# A nanobody against a Penicillium phosphotransferase family protein

The site on this target, a phosphotransferase enzyme family protein from Penicillium, posed a mixed chemical problem. A helix exposed aromatic and aliphatic side chains beside amides, charges and open loop backbone, so a binder had to cover a greasy patch without stranding the polar groups around it. All structures and binding effects described here were inferred by computation, not observed.

Target sequence, possibly a single domain: MLFPFPYYRDAVQLPGPLPDQVEIEQATRTLPKSSDYGGRLVVIRDKYVVKYGPLVTENEGYALLFIENQLKTAAPRLYAMYRHRDTLYIVMEYISSISLRDGVAFAHGGK

Starting nanobody: QVQLQESGGGLVQAGGSLRLSCAASGNISSFDILGWYRQAPGKEREFVASIIIGDLTIYADSVKGRFTISRDNAKNTVYLQMNSLKPEDTAVYYCAVGRLRPNGGRGGMDYWGQGTQVTVSS

A model of the two together, with the target as the first chain:
Amino acid sequence: MLFPFPYYRDAVQLPGPLPDQVEIEQATRTLPKSSDYGGRLVVIRDKYVVKYGPLVTENEGYALLFIENQLKTAAPRLYAMYRHRDTLYIVMEYISSISLRDGVAFAHGGK
Amino acid sequence: QVQLQESGGGLVQAGGSLRLSCAASGNISSFDILGWYRQAPGKEREFVASIIIGDLTIYADSVKGRFTISRDNAKNTVYLQMNSLKPEDTAVYYCAVGRLRPNGGRGGMDYWGQGTQVTVSS
Repeated sequence: MLFPFPYYRDAVQLPGPLPDQVEIEQATRTLPKSSDYGGRLVVIRDKYVVKYGPLVTENEGYALLFIENQLKTAAPRLYAMYRHRDTLYIVMEYISSISLRDGVAFAHGGK
Repeated sequence: QVQLQESGGGLVQAGGSLRLSCAASGNISSFDILGWYRQAPGKEREFVASIIIGDLTIYADSVKGRFTISRDNAKNTVYLQMNSLKPEDTAVYYCAVGRLRPNGGRGGMDYWGQGTQVTVSS
């Protein structure tokens, strides 16, 4: 069975409206990146982290869903994953007490 | 209904290798998650490895670099190659299949095998 893409979590489960493209692209608060994927890792309204860039892959979003569904490890929840002008945007939960350097990689052994 | 049967377990010396197989009575391609879990006596069941959305593999930290999950859709079978085995790998190993839950929440796998014992002696 195909998993739907683009992905959007039900709005009742969000901490507020999803950021739009203007808000994401004009965001000034960034987080350290663990690798060079040619894009940005931004924090929006202390509620969202958005990762986007030409080398960002859908696998990162699917891994976040797997962790939420199947593992007891704390990790950001996936809120949305979609393409805009051929760039993948992964919108996820902001958790200030968790390093997002390897949030997807918790299930991959931190790498 | 899908039935899963593990095989390939046994006793092995530390540093050795085993290959586990999981034969399914149903089509494994219809599931989002194909996975291996393990449970040692007195401990909670823990995640080992999975294939998700057909191609993405995910491993627990404790097995990364030593274990490899794979599948053969024509044989309707999932494998776990276990190399460089340690006594800490001693457990009953379970195959499981399930679906991702796109609207969040934790959930169980849909079907489980009965398990196969792996014992790694020092």

Numbering runs sequentially along each chain, without an antibody scheme. In the starting model, binder I33, F47, S50, I52, I58 and L100 surrounded target F66, while the CDR3 backbone hydrogen-bonded to target Y7, Q13 and E68 through Q70. Each design added mutations to the working design, the best so far, and was compared with it.

## P to M at position 102, G to Y at position 108

These CDR3 mutations ranked far lower. Binder P102 had rested against target F3 and Y7, while binder G108 only grazed target Q70. No reliable pose emerged, but losing proline's rigidity or glycine's flexibility could have disturbed the loop.

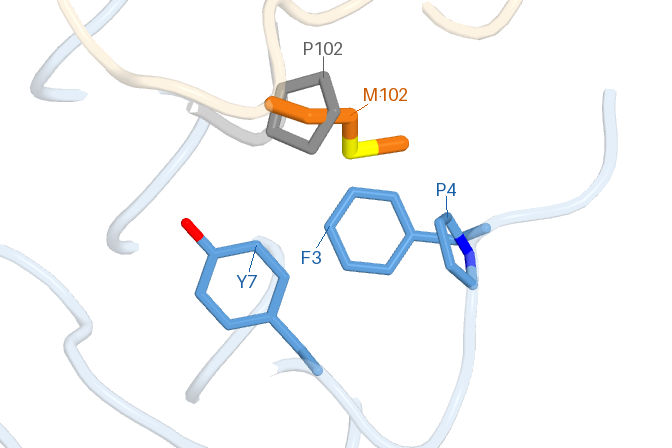
P to M at position 102 near target F3, P4 and Y7, with the old side chain gray, the new one orange and target residues blue. Here and below, any dashes link polar atoms that lie close in one sampled model; a bond that most other predictions lack is treated as absent in the text.

## L to Y at position 100, G to E at position 104

Computed binding fell steeply with this CDR3 pair. Binder L100 had sat among target F3, L65 and F66, where tyrosine may have been too bulky. The new glutamate risked repulsion from target E68. With the pose uncertain, both explanations remained guesses.

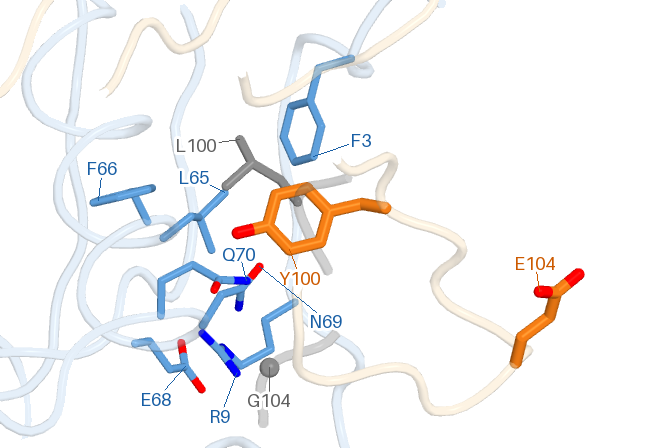
L to Y at position 100 and G to E at position 104, overlaid on the earlier pose near target F3, L65, F66 and E68.

## I to F at position 33, G to S at position 107

This CDR1 and CDR3 design ranked much lower and could not be placed reliably. Binder I33 had touched target F66 and Q70, and the backbone of binder G107 had hydrogen-bonded to target N69 and Q70. Either larger residue might have crowded that end of the helix.

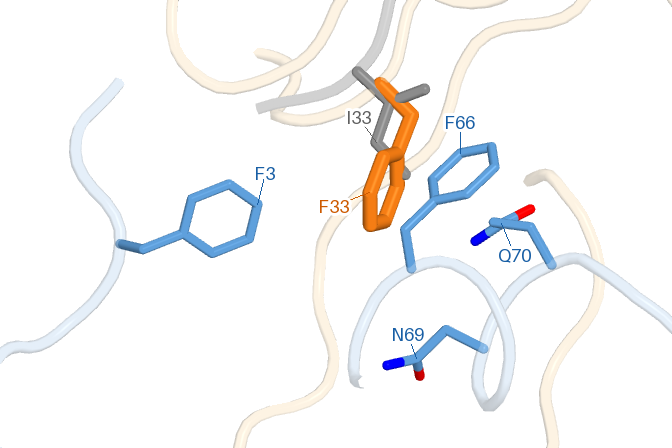
I to F at position 33 beside target F66, N69 and Q70.

## I to T at position 52, Y to I at position 59

Changing these CDR2 residues sent computed binding sharply down, leaving no dependable pose. Binder I52 had covered target Y62 and F66, rings that a smaller, polar threonine would probably shield less well. Binder Y59 had scarcely reached target H108, though it might have supported the nanobody's own fold.

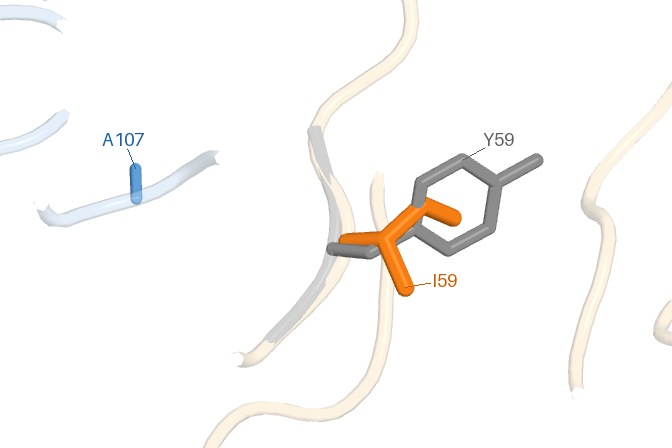
Y to I at position 59, overlaid on the earlier pose near target A107.

## L to F at position 100, G to S at position 108

These CDR3 mutations ranked lower, again without a trustworthy pose. Phenylalanine kept position 100 hydrophobic, so its shape may have been the difficulty among target F3, L65 and F66. The serine replacing glycine near target Q70 could also have contributed.

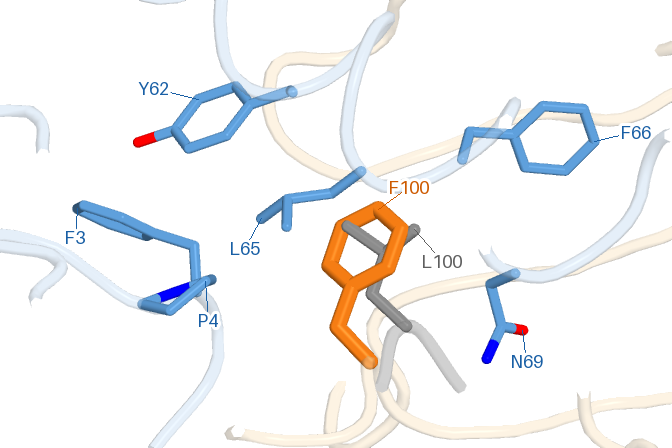
L to F at position 100 among target F3, Y62, L65 and F66.

## S to D at position 30, N to L at position 103

Computed binding dropped heavily, and the pose was unresolved. In CDR1, binder S30 had only brushed target M1. In CDR3, binder N103 had lain against target D10, whose carboxylate would find no hydrogen-bond partner in a leucine side chain.

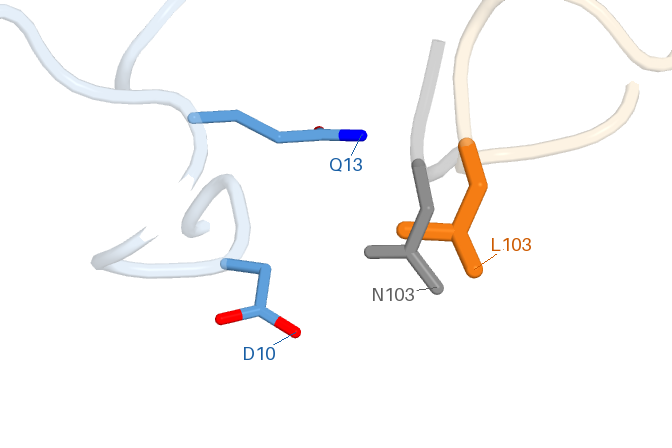
N to L at position 103 beside target D10 and Q13.

## I to V at position 53, G to R at position 54

This CDR2 pair ranked far higher and became the working design. The shorter binder V53 kept target Y62 but gave up target F3, and binder R54, like the glycine before it, made no stable contact.

The gains lay elsewhere. Binder D55 hydrogen-bonded to target N59, binder K64 bonded to the backbone of target G109, and binder L100 reached target Y62, although the salt bridge from binder E44 to target K72 disappeared. CDR2 may have settled better against the helix, but neither mutation could be credited alone.

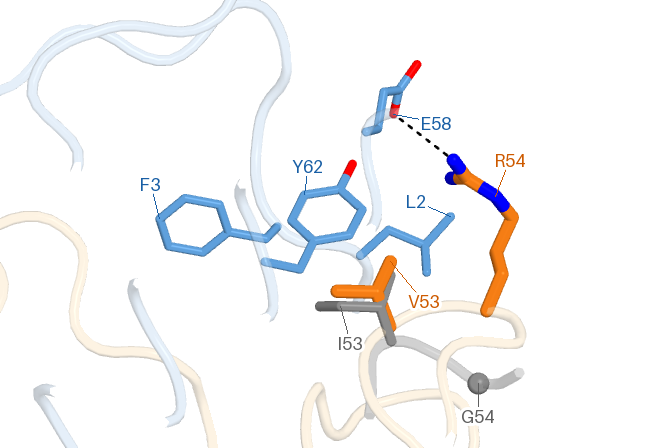
I to V at position 53 and G to R at position 54 near target F3, E58 and Y62.

## D to L at position 55, L to A at position 100

With these CDR2 and CDR3 mutations, computed binding went far down. The nanobody adopted a different pose, with binder L55 against target E60 and L64 and its bond to target N59 gone. Binder A100 touched target Y62 and A63 but lost F3, L65 and F66, suggesting that a methyl group could not anchor that cluster.

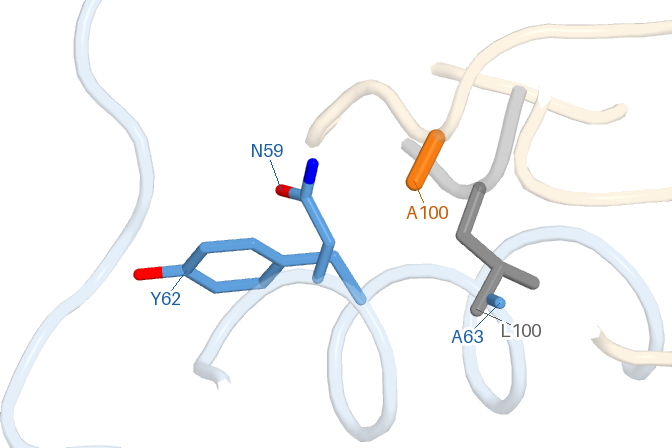
L to A at position 100 near target N59, Y62 and A63, with the old binder overlaid on the new pose.

## L to M at position 56, R to S at position 106

This design ranked much lower, and its pose shifted. In CDR2, binder L56 had covered target N59, Y62 and A63, whereas methionine merely skimmed target A107. In CDR3, serine lost the arginine's hydrogen bond to the backbone of target L71. Binder D55, K64 and R101 also lost contacts, as though the whole interface had loosened.

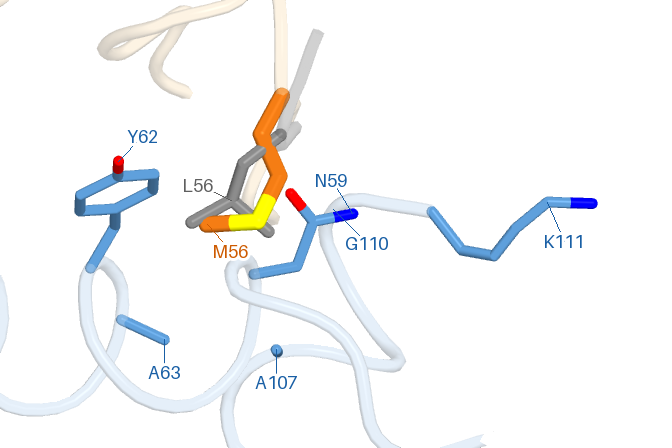
L to M at position 56 near target N59, Y62, A63 and A107.

## I to V at position 33, T to S at position 57

Removing a methyl group in both CDR1 and CDR2 lowered computed binding greatly. Binder V33 still met target F66, and position 57 stayed peripheral. Binder E44 regained target K72 and binder I52 regained target Y62, but the D55 and K64 hydrogen bonds vanished, as did L56's contact with target Y62. Those trades did not clearly explain so large a fall.

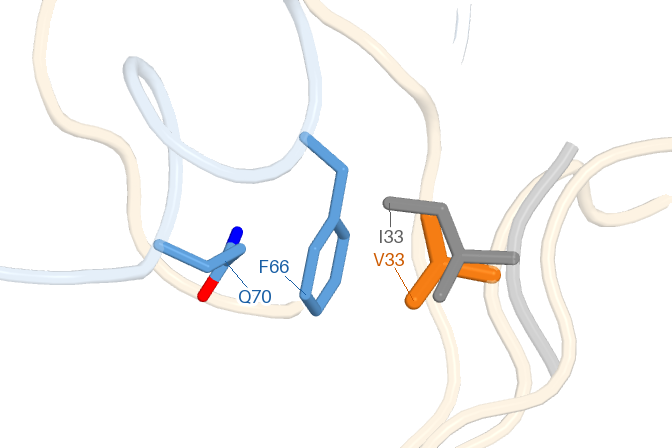
I to V at position 33 beside target F66 and Q70.

## R to N at position 54, G to H at position 104

The resulting design ranked far lower and lacked a credible pose. Binder R54 in CDR2 had no lasting target contact to lose. Binder G104 in CDR3 had lightly touched target R9, L65, E68 and N69, where there may have been no room for histidine, or earlier for glutamate.

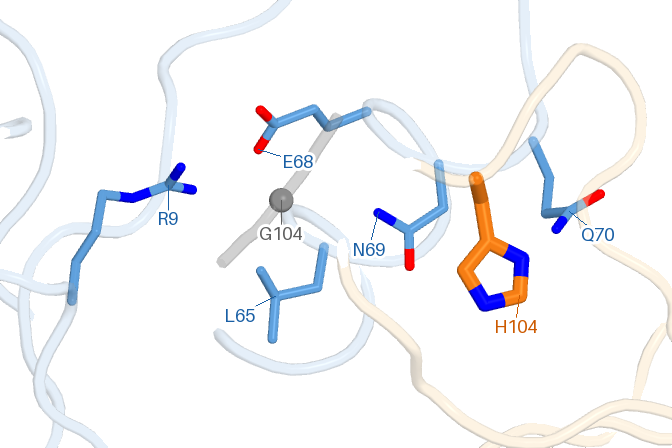
G to H at position 104, overlaid on the earlier pose near target R9, E68 and N69.

## R to L at position 101, G to S at position 107

Computed binding went down sharply with this CDR3 pair, and no pose was convincing. Both original residues had bonded to target N69 through their backbones. Serine at 107 had now appeared in two poor designs, hinting that this geometry needed glycine.

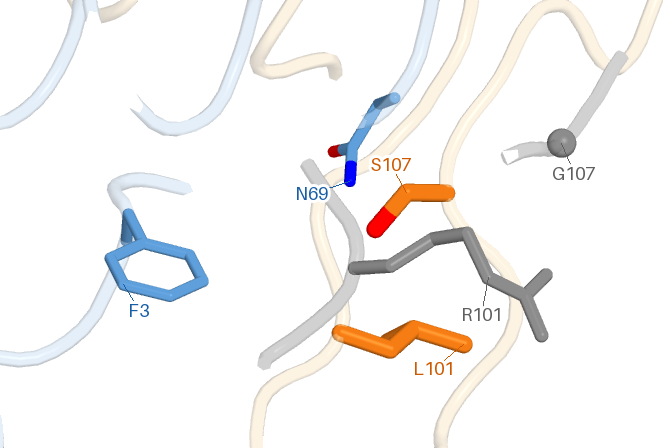
R to L at position 101 and G to S at position 107, overlaid on the earlier pose near target F3 and N69.

## S to D at position 50, V to K at position 53

Adding these charges to CDR2 gave a much lower rank. Binder K53 kept target Y62, lay against target F3 and bonded to its backbone, while binder K64 lost target G109. Binder D50 still touched target F66, and the cost of burying a carboxylate against that ring may have outweighed the new contacts.

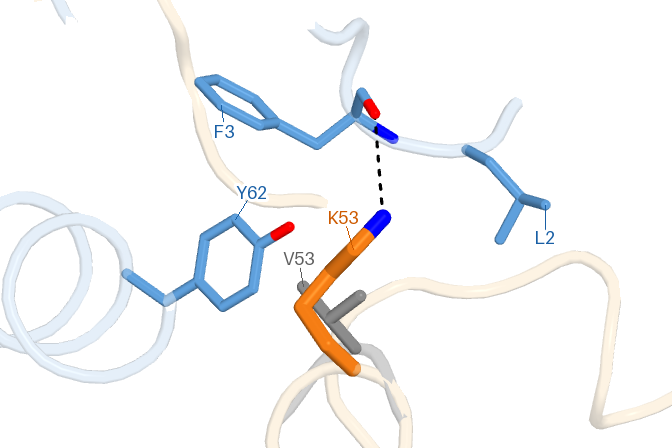
V to K at position 53 near target L2, F3 and Y62.

## I to Y at position 52, R to Y at position 54

Two tyrosines in CDR2 brought computed binding far down and left the pose undetermined. Binder I52 had pressed against target F66, where a large ring might not fit. The contacts said little about position 54.

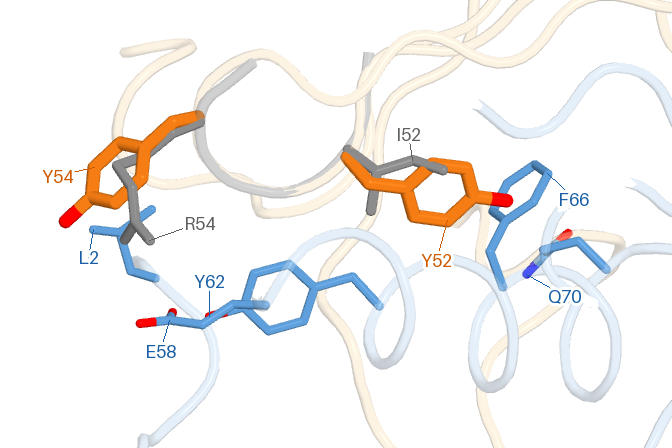
I to Y at position 52 and R to Y at position 54, overlaid on the earlier pose near target E58, Y62 and F66.

## D to N at position 32, N to R at position 103

This design ranked higher and replaced the working design. In CDR1, binder N32 grazed target M1, L2 and F3 just as aspartate had, but without a charge beside those hydrophobic residues. In CDR3, binder R103 exchanged asparagine's hydrogen bonds to target R9 and D10 for a salt bridge with D10 and a backbone bond to target Q13. Binder K64 lost target G109. Charge pairing was a plausible source of the gain, though either mutation could have helped.

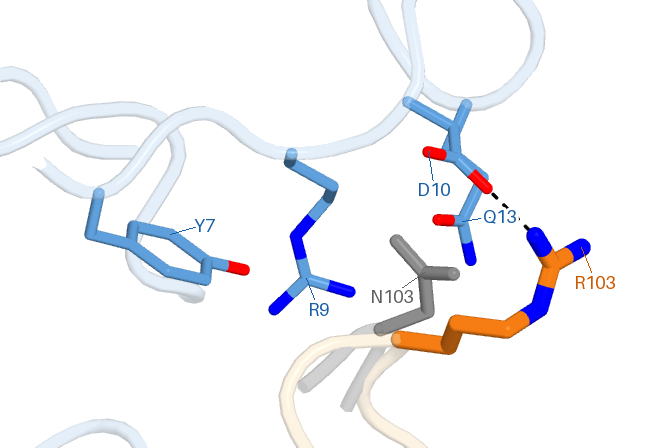
N to R at position 103 near target R9, D10 and Q13.

## I to L at position 52, P to L at position 102

These leucines, in CDR2 and CDR3, ranked far lower. Binder L52 added target F3 to F66, while binder L102 moved from target F3 to P4 and kept its backbone bond to Y7. Binder V53 and R54 also reached target F3, and R54 formed a salt bridge with target E58. However, binder V53 and L100 left target Y62, and binder D55 left target N59. The new contacts apparently could not replace that hold on the helix.

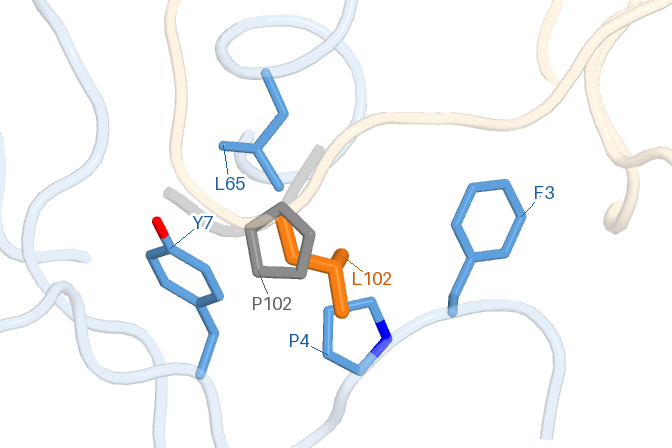
P to L at position 102 near target F3, P4 and Y7.

## V to I at position 53, R to N at position 103

Restoring these starting residues lowered computed binding. Binder I53 recovered target F3, and binder N103 had a hydrogen bond to target D10 in place of the salt bridge. This was consistent with a preference for arginine there, but did not separate the two mutations.

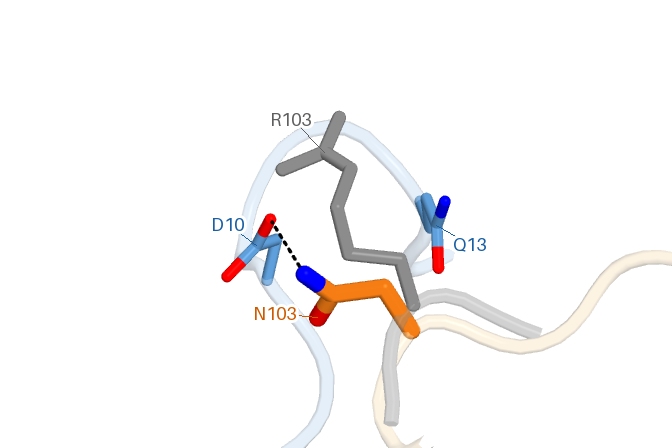
R to N at position 103 beside target D10 and Q13.

## R to L at position 101, G to N at position 108

Computed binding was essentially unchanged by these CDR3 mutations, and the working design was retained. Binder L101 kept both the packing and the backbone bond to target N69, while binder N108 remained on the fringe of target Q70. Leucine was thus tolerated at 101, strengthening the suspicion against its earlier partner, serine at 107.

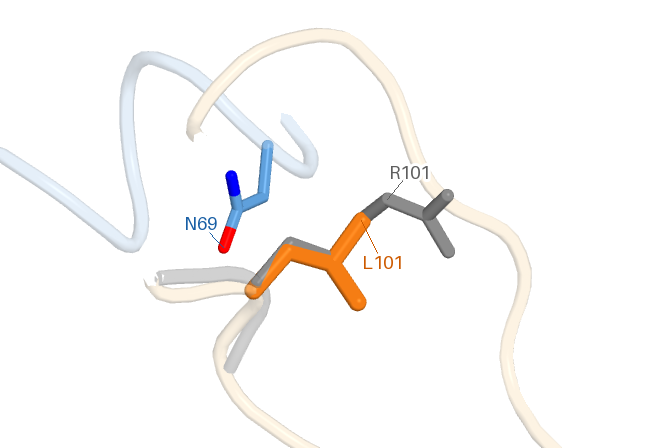
R to L at position 101 beside target N69.

## N to L at position 32, S to G at position 50

This CDR1 and CDR2 pair ranked much lower. Binder L32 settled against target F3, but binder G50 lost serine's contact with target F66. The pose shifted and binder D55 released target N59. A gap beside F66 or a push from the leucine could have moved it.

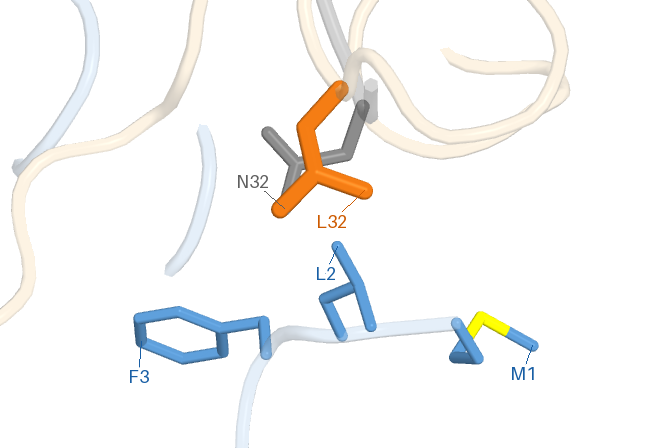
N to L at position 32 near target M1, L2 and F3.

## The final design and what the target wants

The best design carried D to N at position 32, I to V at position 53, G to R at position 54 and N to R at position 103. It ranked far higher than the start, with a confidently modelled interface.

Final sequence: QVQLQESGGGLVQAGGSLRLSCAASGNISSFNILGWYRQAPGKEREFVASIIVRDLTIYADSVKGRFTISRDNAKNTVYLQMNSLKPEDTAVYYCAVGRLRPRGGRGGMDYWGQGTQVTVSS

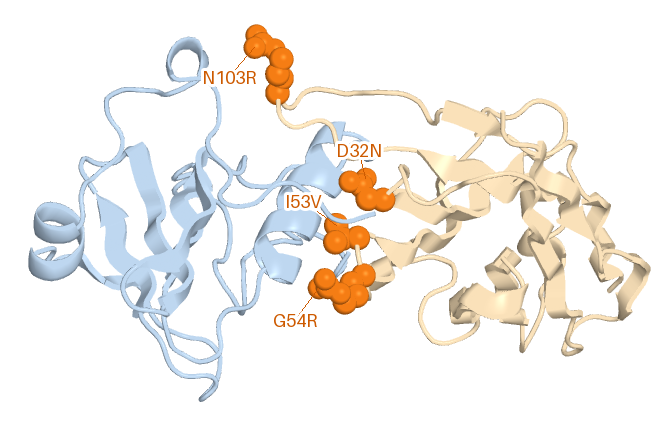
The final complex, with the target pale blue, the binder pale orange and side chains that differ from the start as orange spheres.

Because mutations came in pairs, preferences at single positions remained inferences. The predictions favored close-fitting hydrophobic cover for target Y62 and F66, from binder I33, F47, I52, V53, L56, I58 and especially L100, which also reached target F3 and L65. A small, neutral S50 completed that surface.

At the rim they favored polar partners: binder D55 for target N59, and a positive residue at 103 for target D10. Along CDR3 they favored backbone bonds to target Y7, Q13 and E68 through Q70, with proline kept at 102 and glycine at 104 and 107. Positions 101 and 108 allowed some variation.

The predictions argued against aromatic rings at binder positions 33, 52 and 100, against trimming the hydrophobic core, against charge beside target F66, and against gaining contacts with target F3 at the expense of the helix.